Nanobody substitutions against a putative bacteriocin transport accessory protein

The site studied here poses a mixed chemical problem: greasy side chains sit beside exposed acids, so a binder has to bury hydrophobic surface while answering negative charge. The target is the putative bacteriocin transport accessory protein from Ignavigranum ruoffiae, possibly a single domain of it, and the binder is a nanobody. All structures and binding effects below are computed, and none has been tested by experiment.

Target sequence: MKKSNKIILLLIALSMLVISNQSQYHLIDDVYASSSAEDIDKIVEIDDKLKFKDMDKNEKEKLYKEYDKITSSSKDKRIATDYSQVKEIESENDYNQLIEKSKKEPVIIYLGFNECPFCKSFIPKLNHLANEYDVELNYYNTNKRIDDSNYLDVIKFFDIETVPHAFVIKDEKIITKLNEESTMNDMETFLVDFNKLDK
Starting nanobody: EVKLVESGGGLVQPGGSLRLSCAASGSGFFPGTMGWYRQTPGKQRDLVADINTAGRTNYGDSVKGRFTISRDNTKNTVYLQMNSLKPEDTAVYYCYGKNLKGFDYWGQGTQVTVSS

Predicted complex (target, then binder):
Amino acid sequence: MKKSNKIILLLIALSMLVISNQSQYHLIDDVYASSSAEDIDKIVEIDDKLKFKDMDKNEKEKLYKEYDKITSSSKDKRIATDYSQVKEIESENDYNQLIEKSKKEPVIIYLGFNECPFCKSFIPKLNHLANEYDVELNYYNTNKRIDDSNYLDVIKFFDIETVPHAFVIKDEKIITKLNEESTMNDMETFLVDFNKLDK
Amino acid sequence: EVKLVESGGGLVQPGGSLRLSCAASGSGFFPGTMGWYRQTPGKQRDLVADINTAGRTNYGDSVKGRFTISRDNTKNTVYLQMNSLKPEDTAVYYCYGKNLKGFDYWGQGTQVTVSS
Repeated sequence: MKKSNKIILLLIALSMLVISNQSQYHLIDDVYASSSAEDIDKIVEIDDKLKFKDMDKNEKEKLYKEYDKITSSSKDKRIATDYSQVKEIESENDYNQLIEKSKKEPVIIYLGFNECPFCKSFIPKLNHLANEYDVELNYYNTNKRIDDSNYLDVIKFFDIETVPHAFVIKDEKIITKLNEESTMNDMETFLVDFNKLDK
Repeated sequence: EVKLVESGGGLVQPGGSLRLSCAASGSGFFPGTMGWYRQTPGKQRDLVADINTAGRTNYGDSVKGRFTISRDNTKNTVYLQMNSLKPEDTAVYYCYGKNLKGFDYWGQGTQVTVSS
């Protein structure tokens, strides 16, 4: 009776711990999902007049942390070609010429597709900084390019399983890269280092 | 890592309908082809349907006109609407995915049984 009551109380307590942990996980997850889902899945809006490279370091890092919370923009209707620094690669030949150009000067290739929610949070951040650093972003749309005869070779060269990614290419080699987990500090470093490469 | 999780299988009478779903999870988006294969005992897995992230579809000949595949890229989920089910559709249905690098991923499978 006493051992049976302890087992029942332990199972009720474990169920309450599981329910409480699940309810606390749901409440924490709902609170974090409500505030983090709003923060995680939100349209990225950066004032075109905002200049991060001229900003106080502490103020910049504070703003970067706010933008870094946004990792998905599922409701954003904009696509990568709506951004000023983005130039779409429109053919297999355009891609091949860009890789050949990399023998003379470094280039950036951004890989994504128009409907990708992670791409839609990634590209507004990278483009804003690319505009500040006067850097062109060459856009490889994996959905539009999927029928190119070199498509699998391109994917194999970049060694990617998912999008978004961005790569600095020089002399037909990958120098640095970004992915969907990259922070605004990572993006800034990526662009600063790109501009330091001999052109 | 990509992980595929199926749901929606079961027992249904001939002429009935089922809807399968498969969610891909993992870091980033899974921009490859997703779809469904099926297997009966003693046979190879056969393509039922697949769809890429651009919405391009392929169907096995035996299911054309009866089955419809669709994809929600925002949820990284593929759906198979199976109508006018026949006893010959009885199989284990495997969610299938191919990532950008061409690596195949398989779900655990879900049983579909069409029997009176």

Numbering runs sequentially along each chain. On the target, Phe113, Pro117, Phe118, Ile146, Ile155 and Ile160 supply hydrophobic surface, while Asp39, Asp147, Asp159, Glu161, Glu180 and Glu181 supply negative charge. The starting nanobody has no reliably modeled placement on this surface. Each candidate is compared with the parent, the best design at that point.

1. The first candidate carries N99V, in CDR3. The contacts of Asn99 in the parent are unknown, because the binder is not reliably placed. Probably, N99V leaves the binder binding the target less tightly. Val99 has no dependable placement either, so the contacts offer no explanation. The parent is unchanged.

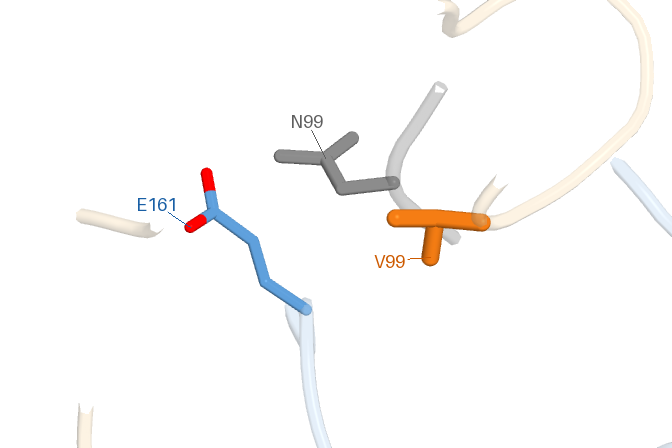
N99V, with the old side chain in gray, the new one in orange and the target's Glu161 in blue. Each close-up shows one of several predicted models, with close polar atoms joined by dashes; a bond that most other predictions lack is treated as absent in the text.

2. G32F places an aromatic ring in CDR1, where glycine has no side chain and no dependable contacts. Evaluated in the model, this binder binds far more strongly than the parent. Phe32 now rests against the target's Ile146, and burial of the ring on this hydrophobic residue is a likely reason. G32F is carried forward.

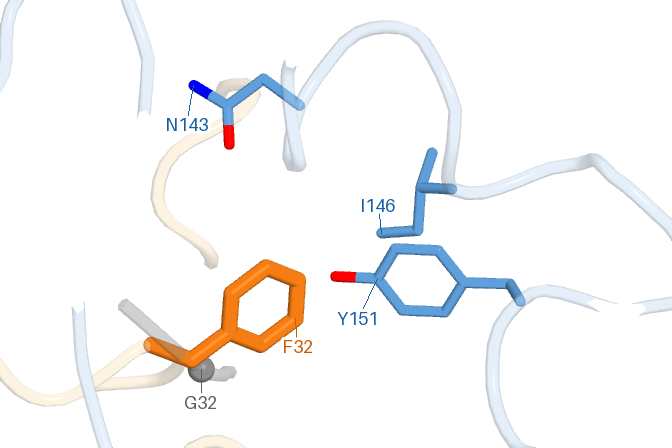
G32F beside the target's Asn143, Ile146 and Tyr151.

3. G28R + F30I changes two CDR1 positions together. Gly28 has only slight contact with the target's Phe118, Thr162 and Glu180; Phe30 lies against Phe113, Pro117 and Phe118, and its backbone hydrogen-bonds to Thr162. The predicted effect of the pair on binding is favorable. Arg28 reaches Thr71, Phe118, Glu180 and Glu181, and its side chain hydrogen-bonds to the backbone of Glu180. Ile30 keeps its neighbors and the backbone bond, and adds Cys116. Elsewhere, the binder's Phe29 gains contact with Thr162 and its Asn73 with Phe113. Positive charge near two glutamates probably helps, but the two substitutions are not separated. Both are carried forward.

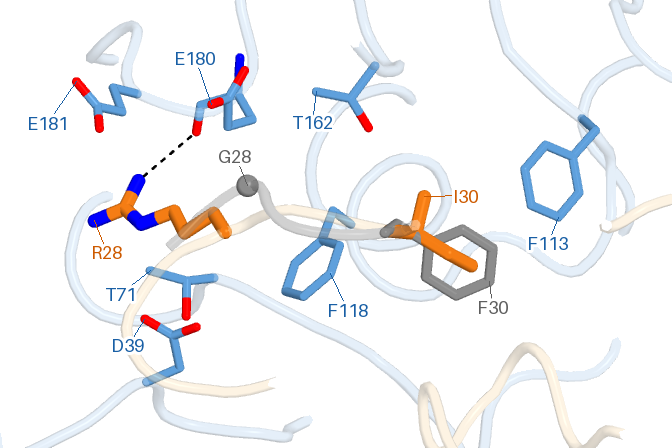
G28R and F30I beside the target's Asp39, Thr71, Phe113, Phe118, Thr162, Glu180 and Glu181.

4. T53I alters CDR2. Thr53 lies against the target's Phe113 and hydrogen-bonds to Asn143 through both its backbone and its side chain. In terms of binding the target, T53I presumably makes the binder far inferior to the parent. The new complex has no trustworthy placement. Isoleucine is hydrophobic but has no hydroxyl, so loss of the side-chain hydrogen bond is a plausible cause. The parent stands.

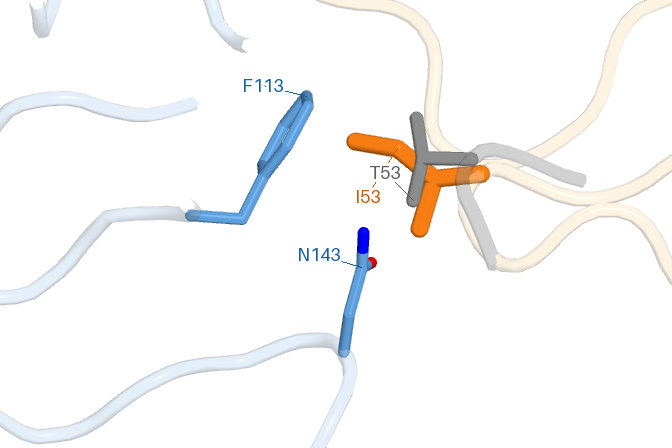
T53I, laid onto the earlier design's pose, beside the target's Phe113 and Asn143.

5. I30E puts a carboxylate in CDR1, where Ile30 touches Phe113, Cys116, Pro117 and Phe118 and its backbone bonds to Thr162. It is through I30E that the binder is modified, and its predicted affinity for the target falls sharply. Glu30 cannot be placed with confidence. A charged side chain is probably ill suited to this largely hydrophobic pocket. The parent stands.

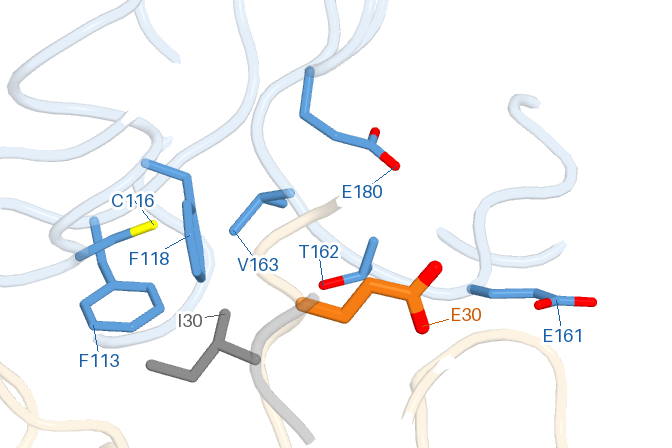
I30E, laid onto the earlier design's pose, beside the target's Phe113, Cys116, Phe118, Glu161, Thr162, Val163 and Glu180.

6. F103Q exchanges an aromatic residue for a polar one in CDR3, where Phe103 makes only marginal contact with the target's Glu161. With F103Q, the computed affinity of the binder for the target rises. Gln103 has the same marginal contact, so the contacts do not explain the gain. F103Q is carried forward.

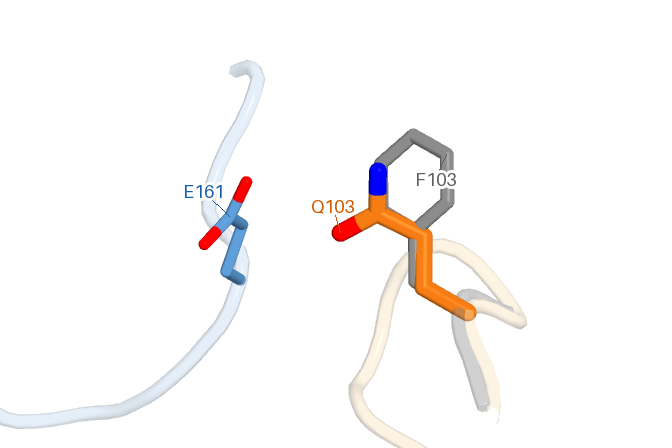
F103Q beside the target's Glu161.

7. T53Q returns to CDR2, where Thr53 contacts Phe113 and holds Asn143 by backbone and side-chain hydrogen bonds. Probably, T53Q leaves the binder binding the target much less tightly. Gln53 touches Phe113 and Asn143 and keeps the backbone bond, but not the side-chain one. In CDR1, Arg28 loses its bond to the backbone of Glu180, Phe29 its contact with Glu161, and Ile30 its backbone bond to Thr162. Glutamine is polar but longer than threonine, and its size may disturb the fit. The parent stands.

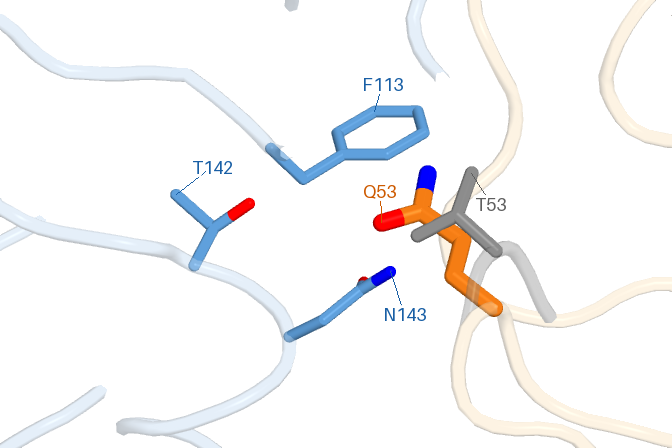
T53Q beside the target's Phe113, Thr142 and Asn143.

8. F32W swaps one aromatic residue for a larger one in CDR1, where Phe32 rests against Ile146. Evaluated in the model, this binder binds far more weakly than the parent. Trp32 has no dependable placement. Since both side chains are aromatic, the extra bulk is the likelier problem. The parent stands.

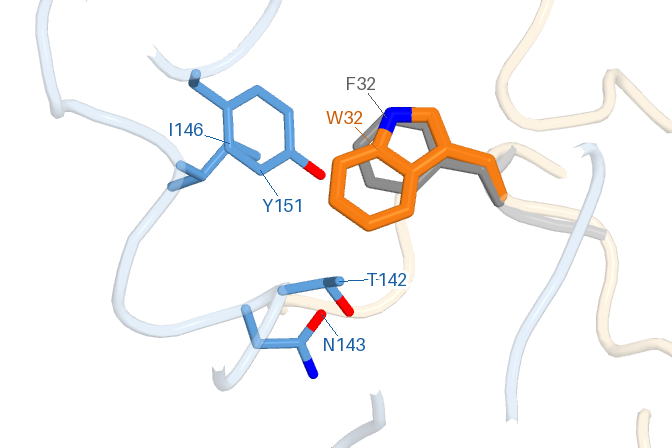
F32W, laid onto the earlier design's pose, beside the target's Thr142, Asn143, Ile146 and Tyr151.

9. F29I replaces an aromatic side chain with a branched aliphatic one in CDR1, where Phe29 lies against Glu161 and Thr162. The predicted effect of F29I on binding is favorable. Ile29 retains Thr162 but gives up Glu161, so a count of neighbors does not account for the improvement. F29I is carried forward.

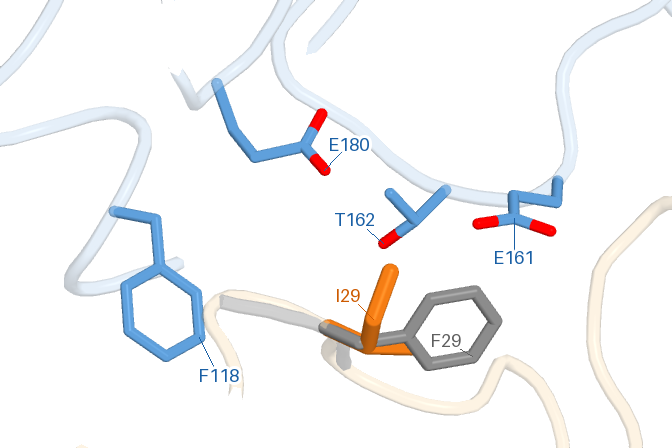
F29I beside the target's Phe118, Glu161, Thr162 and Glu180.

10. T53S keeps the hydroxyl in CDR2 but removes a methyl group. Thr53 touches Phe113 and bonds to Asn143 through backbone and side chain. In terms of binding the target, T53S presumably makes the binder far inferior to the parent. Ser53 shows all the same contacts, so they do not explain the size of the loss; the missing methyl may weaken burial against Phe113. The parent stands.

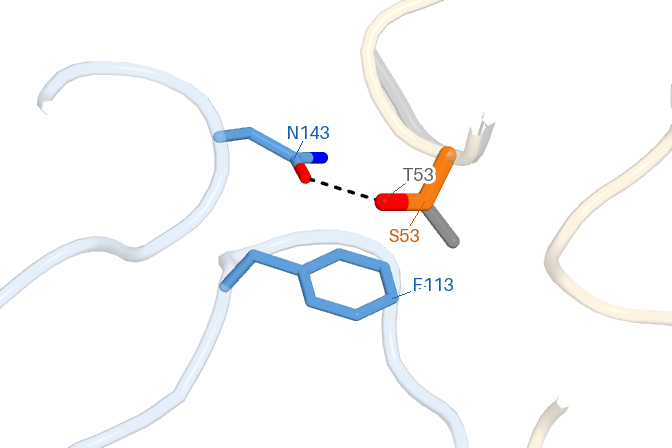
T53S beside the target's Phe113 and Asn143, with the old binder laid onto the new pose.

11. R28E + N99L pairs a charge reversal in CDR1 with a hydrophobic residue in CDR3. Arg28 forms a salt bridge with the target's Asp39, touches Thr71, Phe118, Glu180 and Glu181, and bonds to the backbone of Glu180; Asn99 lies against Glu161. It is through R28E + N99L that the binder is modified, and its predicted affinity for the target falls steeply. The binder shifts on the target, Glu28 keeps only Phe118, and Leu99 still touches Glu161. Negative charge among acids is a probable contributor, though N99L may share the blame. The parent stands.

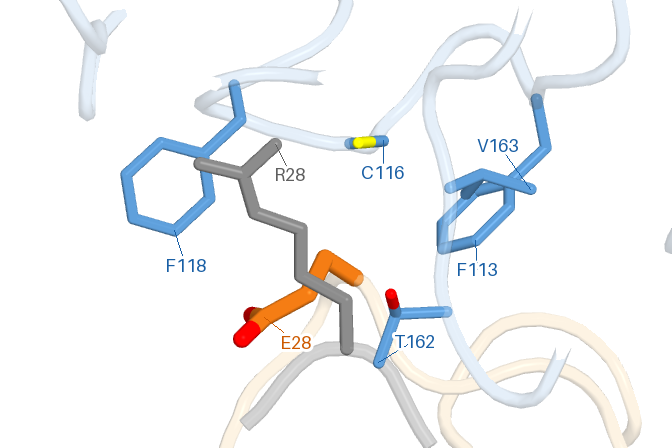
R28E beside the target's Phe113, Cys116, Phe118, Thr162 and Val163, with the old binder laid onto the new pose.

12. I29V + L100I makes two conservative changes, in CDR1 and CDR3. Ile29 touches Thr162; Leu100 touches Ile155, Ile160, Glu161 and Thr162 and shares a backbone-to-backbone hydrogen bond with Glu161. With I29V + L100I, the computed affinity of the binder for the target drops severely. Val29 keeps Thr162, but Ile100 retains only Ile155 and Glu161, without the backbone bond. Arg28 and Ile30 also lose their hydrogen bonds to Glu180 and Thr162, though Ile30 gains Pro117. The altered shape at position 100 may matter, but the pair is not separated. The parent stands.

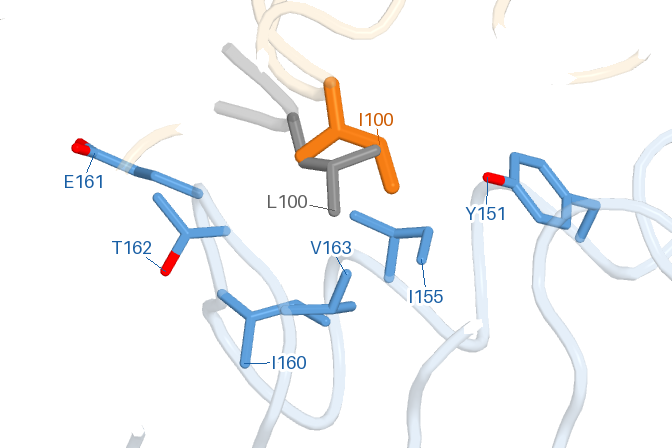
L100I beside the target's Tyr151, Ile155, Ile160, Glu161, Thr162 and Val163.

13. T33P changes a CDR1 residue that has no steady contact with the target. Probably, T33P leaves the binder binding the target much less tightly. Pro33 only grazes Ile146, yet the whole binder shifts. Arg28 gains Thr162 and a salt bridge with Glu180 but loses Thr71, Phe118 and its bond to the backbone of Glu180, while Ile29 gains Phe118. Proline's rigidity probably disturbs the loop. The parent stands.

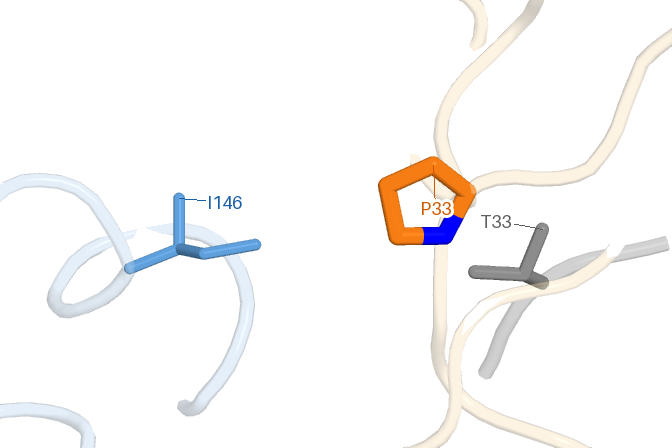
T33P beside the target's Ile146.

14. I30Y brings a larger, partly polar ring to CDR1, where Ile30 lies against Phe113 and Phe118 and its backbone bonds to Thr162. Evaluated in the model, this binder binds far more weakly than the parent. Tyr30 touches Cys116, Pro117, Phe118 and Val163, and its side chain bonds to the backbone of Val163, but Phe113 and the backbone bond to Thr162 are lost. The new contacts evidently do not compensate, perhaps because the side chain is too large. The parent stands.

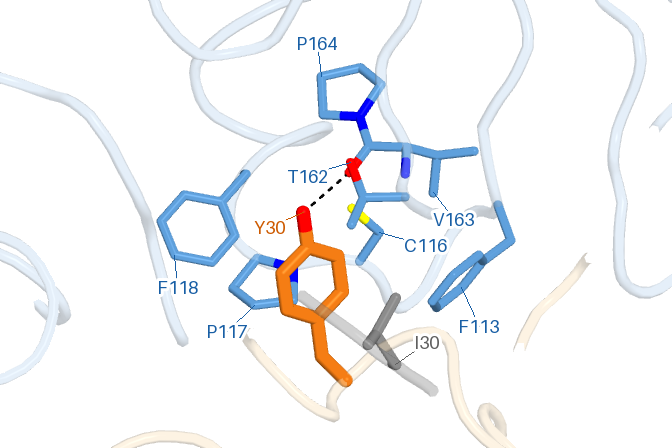
I30Y beside the target's Phe113, Cys116, Pro117, Phe118, Thr162, Val163 and Pro164.

15. Y105K introduces a positive charge in CDR3, where Tyr105 makes marginal contact with Glu161. The predicted effect of Y105K on binding is close to null. Lys105 has no steady contact with the target, so its charge probably finds no firm partner. The parent stands.

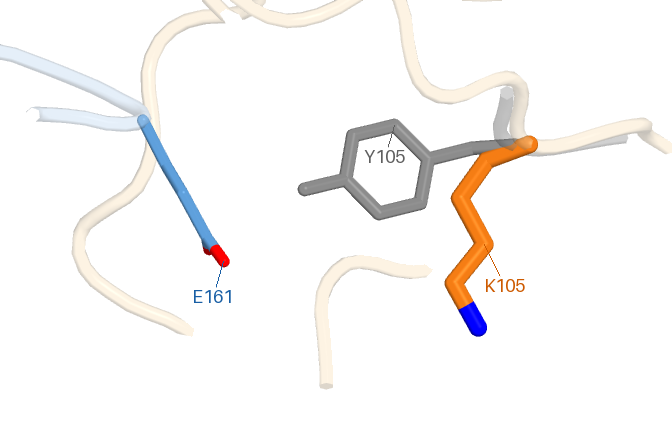
Y105K beside the target's Glu161.

16. I30V trims the CDR1 side chain that lies against Phe113 and Phe118, at the position whose backbone bonds to Thr162. In terms of binding the target, I30V presumably makes the binder inferior to the parent. Val30 preserves every one of these contacts, so the likeliest cause is its smaller hydrophobic surface. The parent stands.

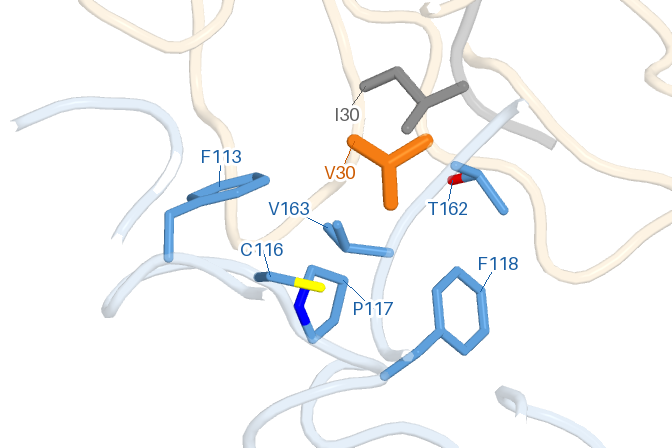
I30V beside the target's Phe113, Cys116, Pro117, Phe118, Thr162 and Val163.

17. T53F tests an aromatic ring in CDR2 in place of the threonine that touches Phe113 and bonds twice to Asn143. It is through T53F that the binder is modified, and its predicted affinity for the target falls heavily. Phe53 has no dependable placement. The ring is bulky and cannot replace the hydroxyl's hydrogen bond, which may explain the loss. The parent stands.

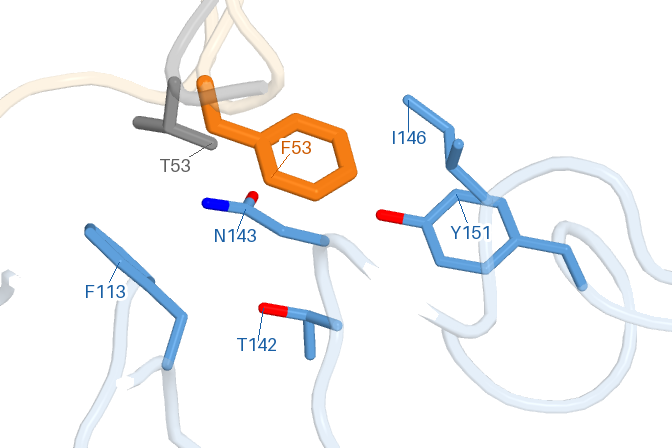
T53F, laid onto the earlier design's pose, beside the target's Phe113, Thr142, Asn143, Ile146 and Tyr151.

18. T53I appears again, now in a parent that also carries F103Q and F29I. Thr53 has the same contacts as before, with Phe113 and Asn143. With T53I, the computed affinity of the binder for the target again falls far. Ile53 still lacks a reliable placement, consistent with a need for the hydroxyl. The parent stands.

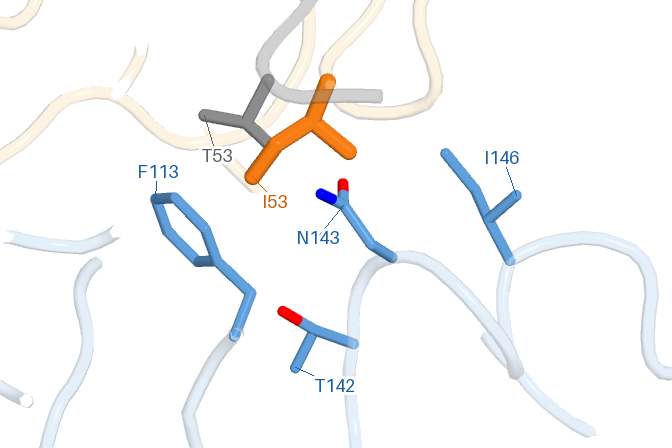
T53I beside the target's Phe113, Thr142, Asn143 and Ile146.

The best design overall is therefore the parent carrying G32F, G28R, F30I, F103Q and F29I. It is predicted to bind far more strongly than the starting nanobody, and its modeled placement is confident.

Final design: EVKLVESGGGLVQPGGSLRLSCAASGSRIIPFTMGWYRQTPGKQRDLVADINTAGRTNYGDSVKGRFTISRDNTKNTVYLQMNSLKPEDTAVYYCYGKNLKGQDYWGQGTQVTVSS

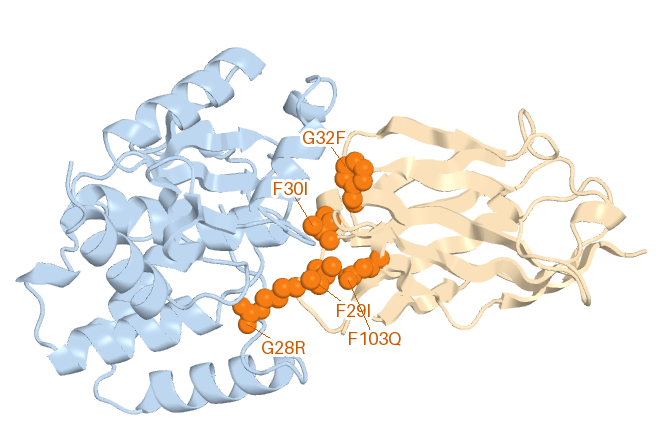
The whole final complex, with the target in pale blue, the binder in pale orange and the side chains that differ from the start as orange spheres.

What this target wants from a binder, as far as the predictions show, is a snug hydrophobic CDR1 flanked by positive charge. Position 32 favors phenylalanine against Ile146, and tryptophan is best avoided. Position 30 favors isoleucine near Phe113 and Phe118: valine is predicted to be worse, and tyrosine and glutamate much worse. Position 29 favors isoleucine over phenylalanine; valine there is unresolved, having been tried only alongside L100I.

Arginine at position 28 suits the acids Asp39, Glu180 and Glu181, although its gain came together with F30I and the loss with glutamate came together with N99L. Arg56 and Lys101, never varied, form salt bridges with Asp147 and Asp159, and appear worth keeping.

Position 53 is the most exacting. Threonine combines a small hydrophobic surface for Phe113 with a hydroxyl for Asn143, and serine, glutamine, isoleucine and phenylalanine are all predicted to be far worse. In CDR3, Leu100 lies among Ile155, Ile160, Glu161 and Thr162 and is better left alone, though its replacement was tested only in a pair. Proline at position 33 is to be avoided. At the margin, position 103 favors glutamine over phenylalanine for reasons the contacts do not reveal, and position 105 tolerates either tyrosine or lysine.